# A nanobody against a HicA family toxin

The target is an addiction module toxin of the HicA family, from the Parcubacteria group.

Target sequence: MPRFGRKVFSGEETVKILVKHFGFETVKTKGSHVKCRKEVDGRRITTIVPQHKELAPGTFLSALDLAEVTKEKFLIVANKKRK

Starting nanobody, numbered sequentially rather than by an antibody scheme: QVQLQESGGGLVQAGGSLRLSCAASGSISRLNVIGWYRQAPGKEREFVAGITYDGSTKYADSVKGRFTISRDNAKNTVYLQMNSLKPEDTAVYYCAVIAAGLFDSGDFDDDFAAYWGQGTQVTVSS

Backbone model:
């Protein structure tokens, strides 16, 4: 059974995956936070990812929800070998 | 896409009260925070109050004890009850969607709100 809690993602990893695999671009970085945005047919999808070394579960899920990315789809992509 | 519409602004005498409403449409997750910010003429936009879906609240020190944020999840509406108003409270008030991680940290820099309403003017006369 797939389990979300086996890996805790960093903010940096989360941003990289959103950019590489979900079509986001970084549009602003300030302090420890990154704003990411995607345009789809004139609709703007925006999320904000804290650059913590370990994202708390609620923080991680909130960022994915704003990104309109399900945790299941995110985990499928994140479990692939990067290299 | 999330859309936010503020209402309830107006002119009020010092010591008076106003209640602002923020009606949300579109998909707003239970994982996200709705907040109020304000911008006075010539000043930067500042955080006023925020509320989670489950009812946890935070307030700027300048409004603590005078303002109360609440929400009606069935109506997707957040309210800001503003009592004991002062001329210094004069501003355009904006509703915003904030990521949950920012709420927990207390870092309410307006660059980190994901979506904004159009704003409603509050004017407090002396």
């Amino acid at each position: 059974m797939p389990r979300f809690g086996r890996k805790v993602f960093s903010g940096e990893e989360t941003v990289k995956i959103l950019v590489k695999h979900f079509g986001f671009e970084t549009v602003k970085t300030k302090g420890s936070h990154v704003k990411c945005r995607k345009e789809v047919d004139g609709r703007r999808i925006t999320t904000i990812v804290p650059q913590h070394k370990e994202l708390a579960p609620g923080t991680f899920l909130s960022a994915l929800d704003l990104a309109e990315v399900t945790k299941e789809k995110f985990l499928i992509v994140a479990n692939k070998k990067r290299k | 896409q999330v859309q936010l519409q503020e209402s309830g602004g107006g002119l009020v005498q010092a010591g008076g009260s106003l209640r602002l409403s923020c009606a949300a449409s579109g998909s707003i997750s239970r994982l996200n925070v709705i907040g109020w910010y304000r911008q006075a003429p010539g000043k930067e936009r500042e955080f006023v109050a925020g509320i989670t879906y489950d009812g946890s609240t935070k307030y700027a020190d300048s409004v603590k004890g005078r303002f109360t944020i609440s929400r009606d999840n069935a109506k997707n509406t957040v309210y800001l009850q503003m009592n004991s108003l002062k001329p210094e409270d004069t501003a355009v008030y904006y509703c915003a969607v904030i990521a949950a991680g920012l709420f927990d940290s207390g870092d309410f820099d307006d660059d980190f709100a994901a979506y904004w309403g159009q704003g409603t003017q509050v004017t407090v006369s002396s």

All structures and effects on binding described here are computer predictions, not measurements.

## CDR3 near the target's His33 and Ile48

The first variant is Phe112Leu, in the binder's CDR3, where phenylalanine rests against target Lys30, His33 and Ile48. The modelled interaction holds steady, so the starting design remains the running best. The smaller leucine keeps Lys30 and His33 but loses Ile48, suggesting that an aromatic ring is dispensable here.

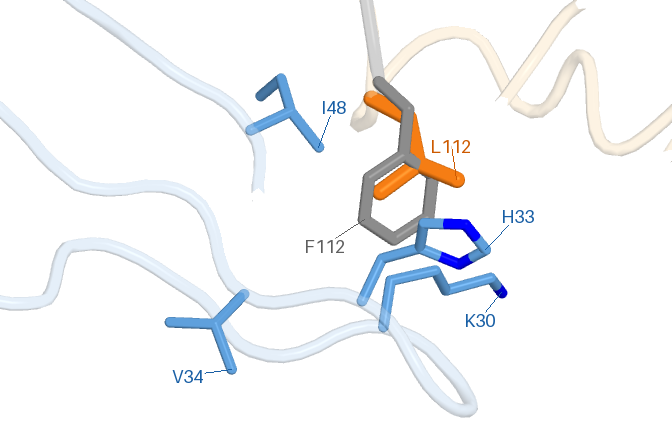
Phe112Leu near target Lys30, His33 and Ile48, with the old side chain gray, the new one orange and target residues blue. Dashes in these pictures mark polar contacts in a single prediction; the text counts only contacts that most of the models share.

Leu102Glu replaces a CDR3 leucine that packs against target His33 and Ile48. Again the modelled interaction is about the same. Glutamate gives up that packing and hydrogen-bonds to target His52, while binder Ala114 picks up Ile48, so gains and losses may cancel.

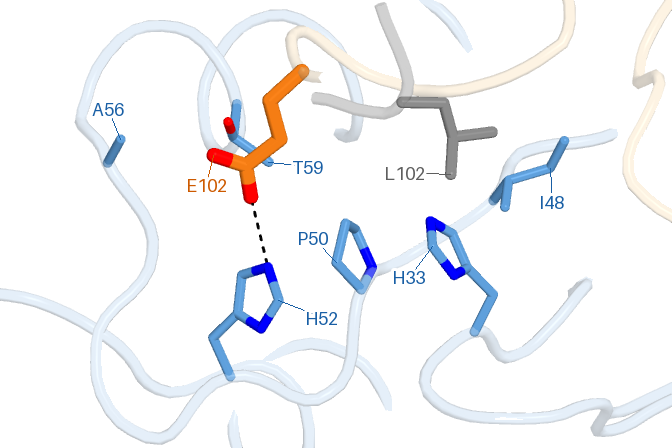
Leu102Glu among target His33, Ile48, Pro50 and His52.

## The helix and the strand lysines

Leu31Phe/Asp109Leu alters both ends of the interface. In CDR1, Leu31 lies on Leu61 and Ser62 of the target helix; in CDR3, Asp109 forms a salt bridge with target Lys30. Little changes in the modelled interaction. Phe31 extends to target Gly58, but Leu109 cannot pair with a charge, and binder Phe112 slips off Lys30 and Ile48. Extra helix contact may offset these losses.

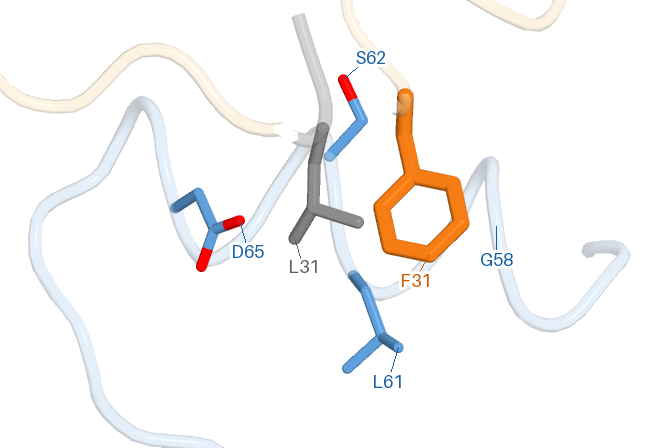
Leu31Phe beside target Gly58, Leu61 and Ser62.

Ala99Thr/Ala113Ser changes two CDR3 alanines: Ala99 grazes target Ile48, Ser62 and Leu66, and Ala113 grazes Lys35 and Ile48. The modelled interaction gets weaker. No reliable binding arrangement emerges, so new contacts cannot be described. Larger, polar side chains may fit poorly here, but neither swap can be blamed individually.

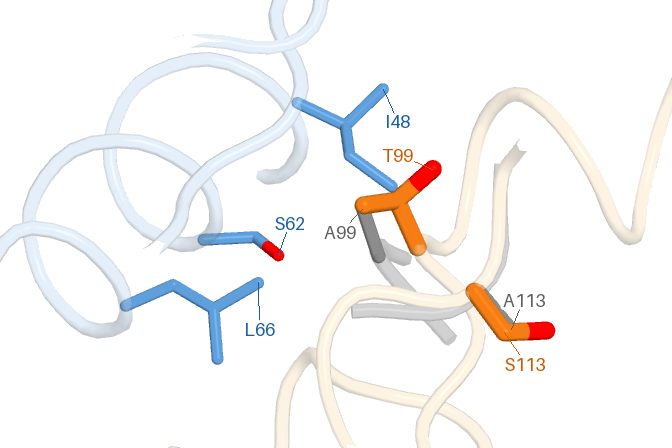
Ala99Thr/Ala113Ser with target Ile48, Ser62 and Leu66.

## The middle of the interface

Leu102Val shortens the binder side chain lying on target His33 and Ile48. This time the modelled interaction gets stronger, and the variant becomes the running best. Valine keeps only Ile48, and binder Phe112 loses its own contact with that residue. The contacts do not explain the gain, though a compact hydrophobic residue may let the loop settle more comfortably.

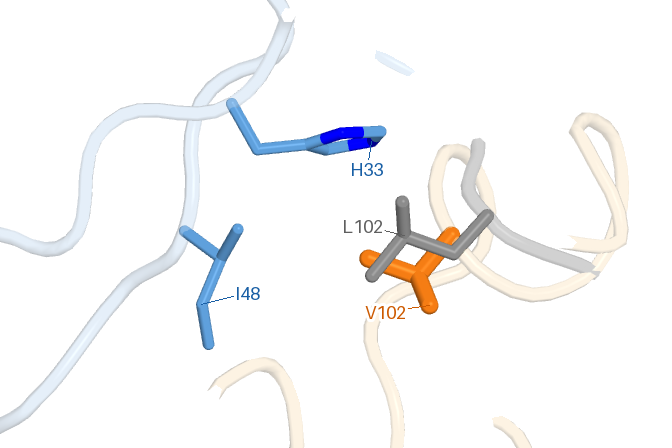
Leu102Val beside target His33 and Ile48.

With Val102 carried forward, Phe112Trp/Ala114Lys enlarges two CDR3 residues. Phe112 touches target Lys30 and His33, and Ala114 touches Leu66. The result is a weaker modelled interaction, with no dependable placement of the binder. Tryptophan may be too bulky, or the new lysine may be unwelcome by a hydrophobic residue on a positively charged target.

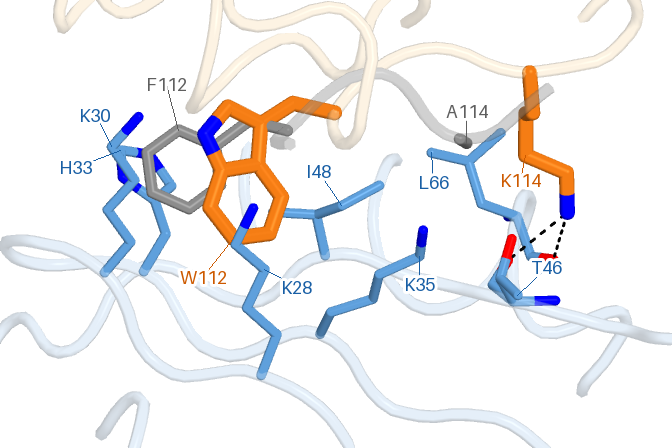
Phe112Trp/Ala114Lys with target Lys30, His33, Lys35 and Leu66.

## The CDR3 acids

In Asp104Asn/Asp111Glu, binder Asp104 only brushes target Thr59, whereas Asp111 forms salt bridges with target Lys28 and Lys30 and a backbone hydrogen bond to Lys35. The modelled interaction stays level. Asn104 remains peripheral, and the longer Glu111 moves its salt bridge to Lys35, keeping the backbone bond and packing on the other lysines. This cluster seems to offer an acid alternative partners.

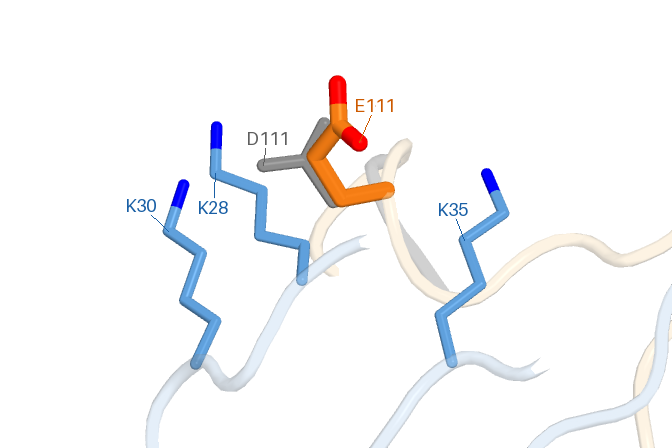
Asp111Glu among target Lys28, Lys30 and Lys35.

## Facing the target helix

Leu31Tyr replaces the CDR1 leucine on target Leu61 and Ser62. No clear shift in the modelled interaction follows. Tyrosine retains that packing, and a backbone hydrogen bond to Ser62 appears. As with phenylalanine, the position seems to accept a ring without profiting from it.

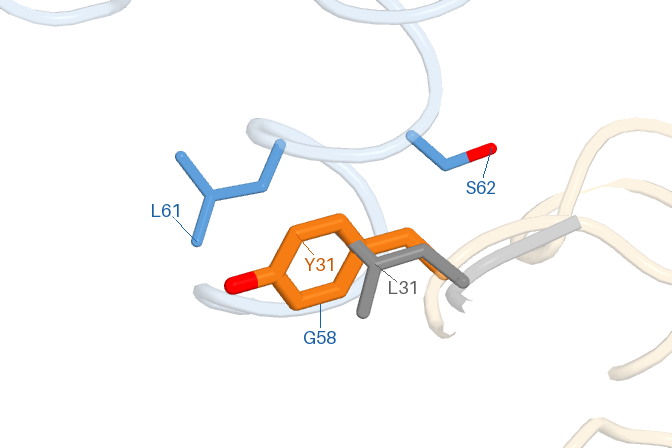
Leu31Tyr beside target Gly58, Leu61 and Ser62.

Ala99Gly removes the binder methyl group that lightly touches target Ile48, Ser62 and Leu66. The modelled interaction is essentially unchanged. Glycine stays near Ser62 and Leu66, while binder Phe112 regains Ile48, perhaps making up for the missing methyl.

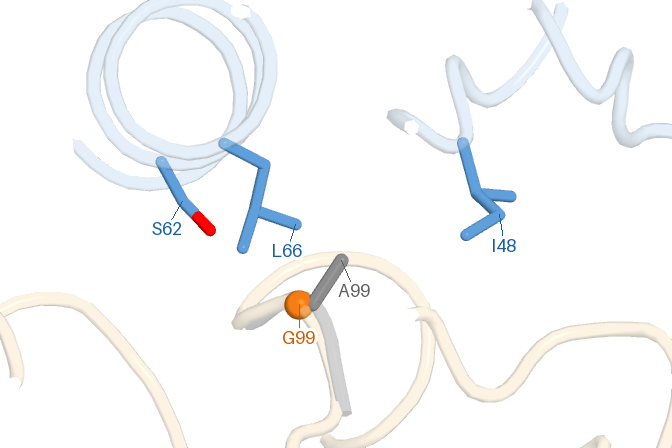
Ala99Gly near target Ile48, Ser62 and Leu66.

Asn32Met changes a CDR1 residue that hydrogen-bonds to target Ser62 and Asp65 and packs on Leu66. Here the modelled interaction weakens. Methionine keeps the packing but loses the hydrogen bonds, and small contacts gained elsewhere apparently do not compensate. The polar amide probably suits this patch of helix.

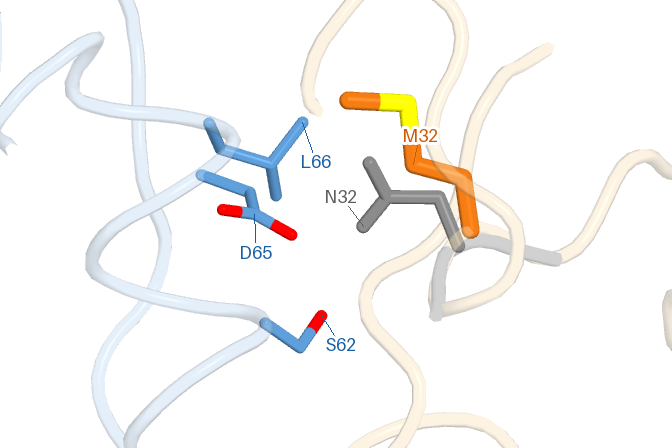
Asn32Met facing target Ser62, Asp65 and Leu66.

Asn32His/Gly101Pro replaces the same hydrogen-bonding asparagine, along with a CDR3 glycine that skims target His33 and Thr59. The modelled interaction again gets weaker. Histidine bonds to Ser62 but only packs against Asp65, and Pro101 barely reaches Thr59. Binder Ser29 also loses Asp65, and binder Asp111 loses its backbone bond to target Lys35. Both replacements of Asn32 forfeit its bond to Asp65, a plausible shared cause, although proline may also distort the loop.

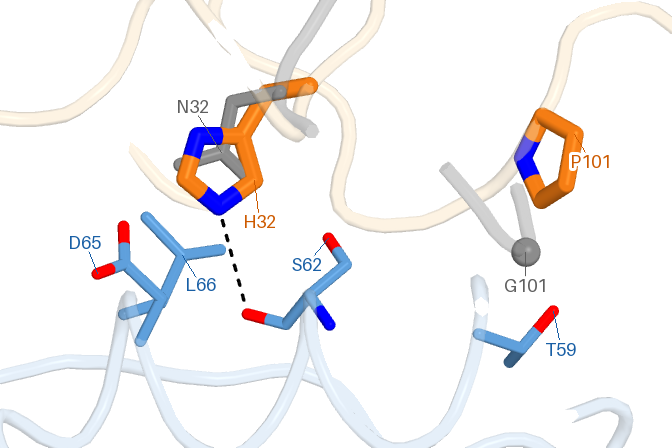
Asn32His/Gly101Pro with target Thr59, Ser62, Asp65 and Leu66.

## CDR3 along the strands

Phe112Leu now returns with Val102 in place, replacing a binder ring that sits on target Lys30 and His33. The modelled interaction gets much stronger, making this the running best. Leu112 packs on target Thr29 and His33, and binder Val102 now reaches His33 too, although Asp111 loses its salt bridge to Lys30. The same swap was neutral alongside Leu102, so the two smaller side chains probably fit around His33 as a pair. A swap's value can depend on its neighbours.

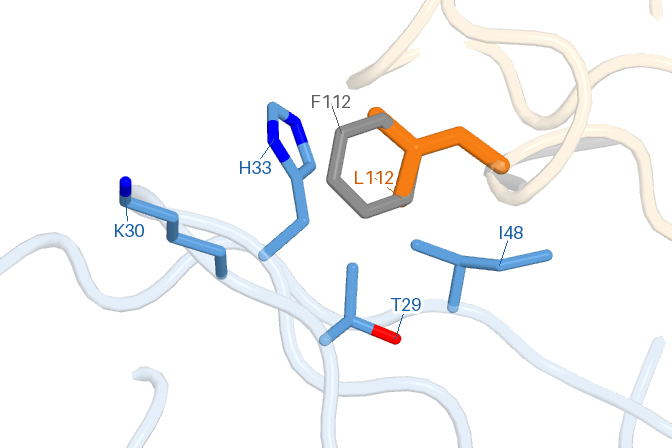
Phe112Leu among target Thr29, Lys30, His33 and Ile48.

Asp104Leu/Tyr115Val is built on that Val102 and Leu112 design. Binder Asp104 hardly touches target Thr59, while Tyr115 packs on target Thr46 and hydrogen-bonds to its backbone. The modelled interaction comes out about even. Leu104 stays marginal, Val115 makes no lasting contact, and binder Ala113 loses its backbone bond to target Lys35. The contacts do not explain why these losses cost so little.

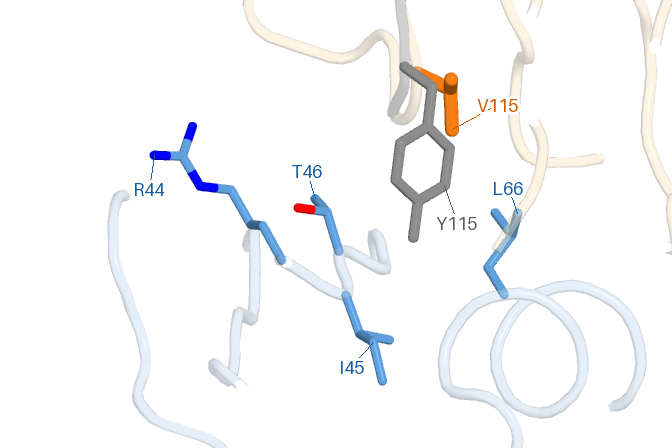
Tyr115Val near target Arg44, Ile45, Thr46 and Leu66.

## The small residues of CDR3

Ala100Gly/Gly101Ser alters adjacent binder residues: Ala100 makes a backbone hydrogen bond to target Ser62, and Gly101 lies lightly against His33 and Thr59. A large weakening of the modelled interaction follows. Ser101 bonds to His33 and packs on target Pro50, but Gly100 loses the Ser62 bond. Binder Val102 also leaves Ile48, and Ser29 loses its bond to Asp65. The loop may have shifted, with new contacts coming at the expense of more useful ones.

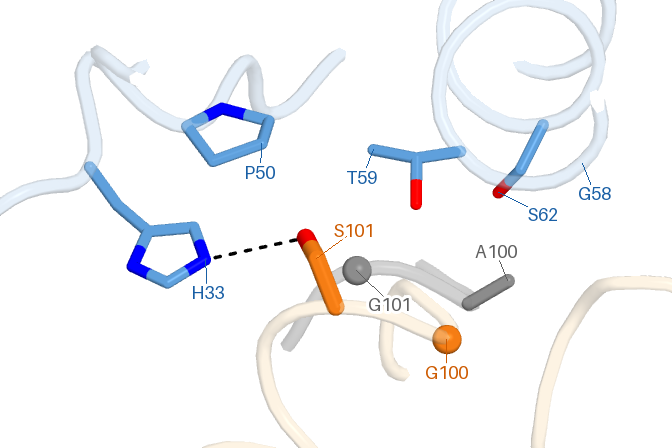
Ala100Gly/Gly101Ser with target His33, Pro50, Thr59 and Ser62.

Ala99Thr/Phe108Tyr revisits the binder alanine that grazes target Ile48, Ser62 and Leu66, and changes a phenylalanine with no stable target contact. The modelled interaction gets weaker. Thr99 packs on Ile48 and Leu66, Tyr108 still makes no steady contact, and binder Val102 loses His33. Both variants containing Thr99 fare worse while glycine is tolerated, hinting at limited room, though threonine is never tested alone.

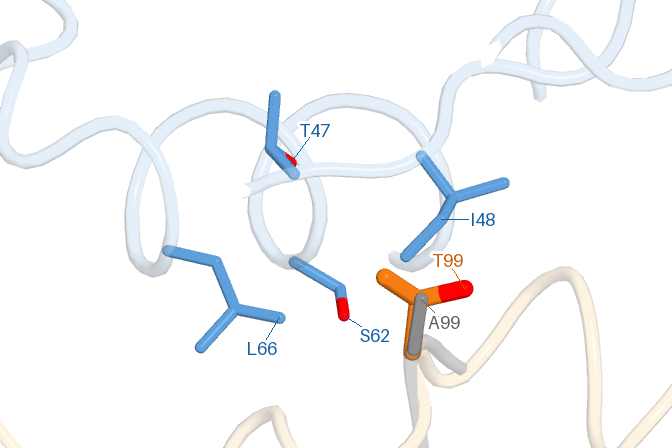
Ala99Thr near target Ile48, Ser62 and Leu66.

Ala113Trp replaces a binder alanine whose backbone hydrogen-bonds to target Lys35. The modelled interaction becomes far weaker. Tryptophan only grazes Lys35 and Ile48, the backbone bond disappears, and binder Val102 comes off His33. The bulky ring probably keeps the loop from lying close to the strand.

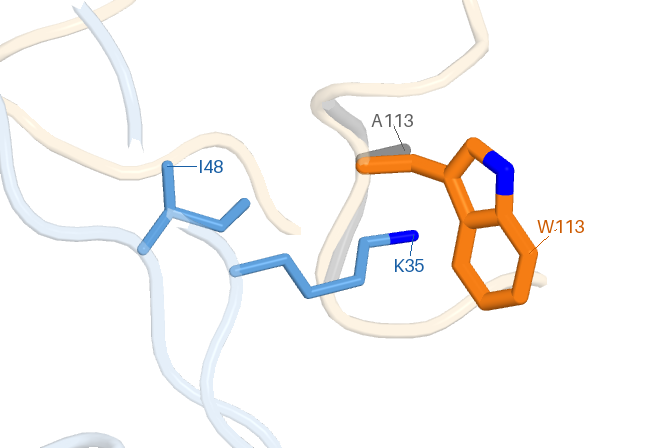
Ala113Trp beside target Lys35 and Ile48.

## Around the lysine cluster

In Asp107Tyr/Asp111Glu, binder Asp107 scarcely touches target His33, and Asp111 holds a backbone hydrogen bond to Lys35. The modelled interaction strengthens, and both swaps enter the running best. Tyr107 packs on target Lys30 and Gly31, while Glu111 keeps the backbone bond and adds a salt bridge to Lys28. A ring can lie along a lysine's hydrocarbon stem, and glutamate reaches farther than aspartate. Either could help, but neither is isolated, and the earlier variant containing Glu111 was neutral.

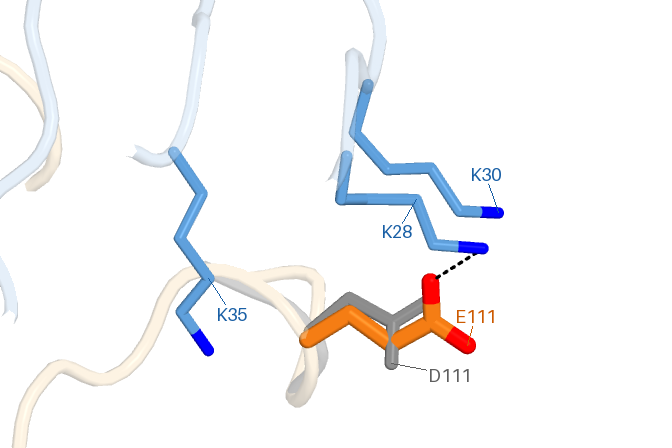
Asp111Glu with target Lys28, Lys30 and Lys35.

## What this target wants

The best design overall carries Leu102Val/Asp107Tyr/Asp111Glu/Phe112Leu, and its modelled interaction is far stronger than that of the start.

Final sequence: QVQLQESGGGLVQAGGSLRLSCAASGSISRLNVIGWYRQAPGKEREFVAGITYDGSTKYADSVKGRFTISRDNAKNTVYLQMNSLKPEDTAVYYCAVIAAGVFDSGYFDDELAAYWGQGTQVTVSS

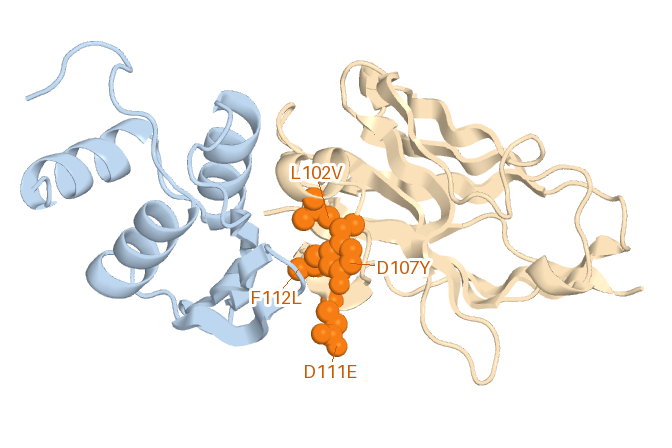
The final complex, with the target pale blue, the binder pale orange and the changed side chains as orange spheres.

The predictions favor compact hydrophobic side chains around target His33 and Ile48, best supplied by binder Val102 and Leu112 together. At the helix, they favor binder Asn32 bonding to target Ser62 and Asp65, supported by Ser29 and the backbone of Ala100. At the lysine cluster, the preferred design pairs binder Asp109 with target Lys30 and Glu111 with Lys28, lays Tyr107 over Lys30 and Gly31, and keeps backbone bonds from Glu111 and Ala113 to Lys35.

Binder positions 31, 104 and 115 appear more forgiving. The predictions argue against replacing Asn32, putting bulk at 113 and, less certainly because the swaps came in pairs, enlarging 99, 112 or 114 or disturbing Ala100 and Gly101. Added contacts alone do not promise stronger predicted binding, especially when they displace the packing on His33 and Ile48.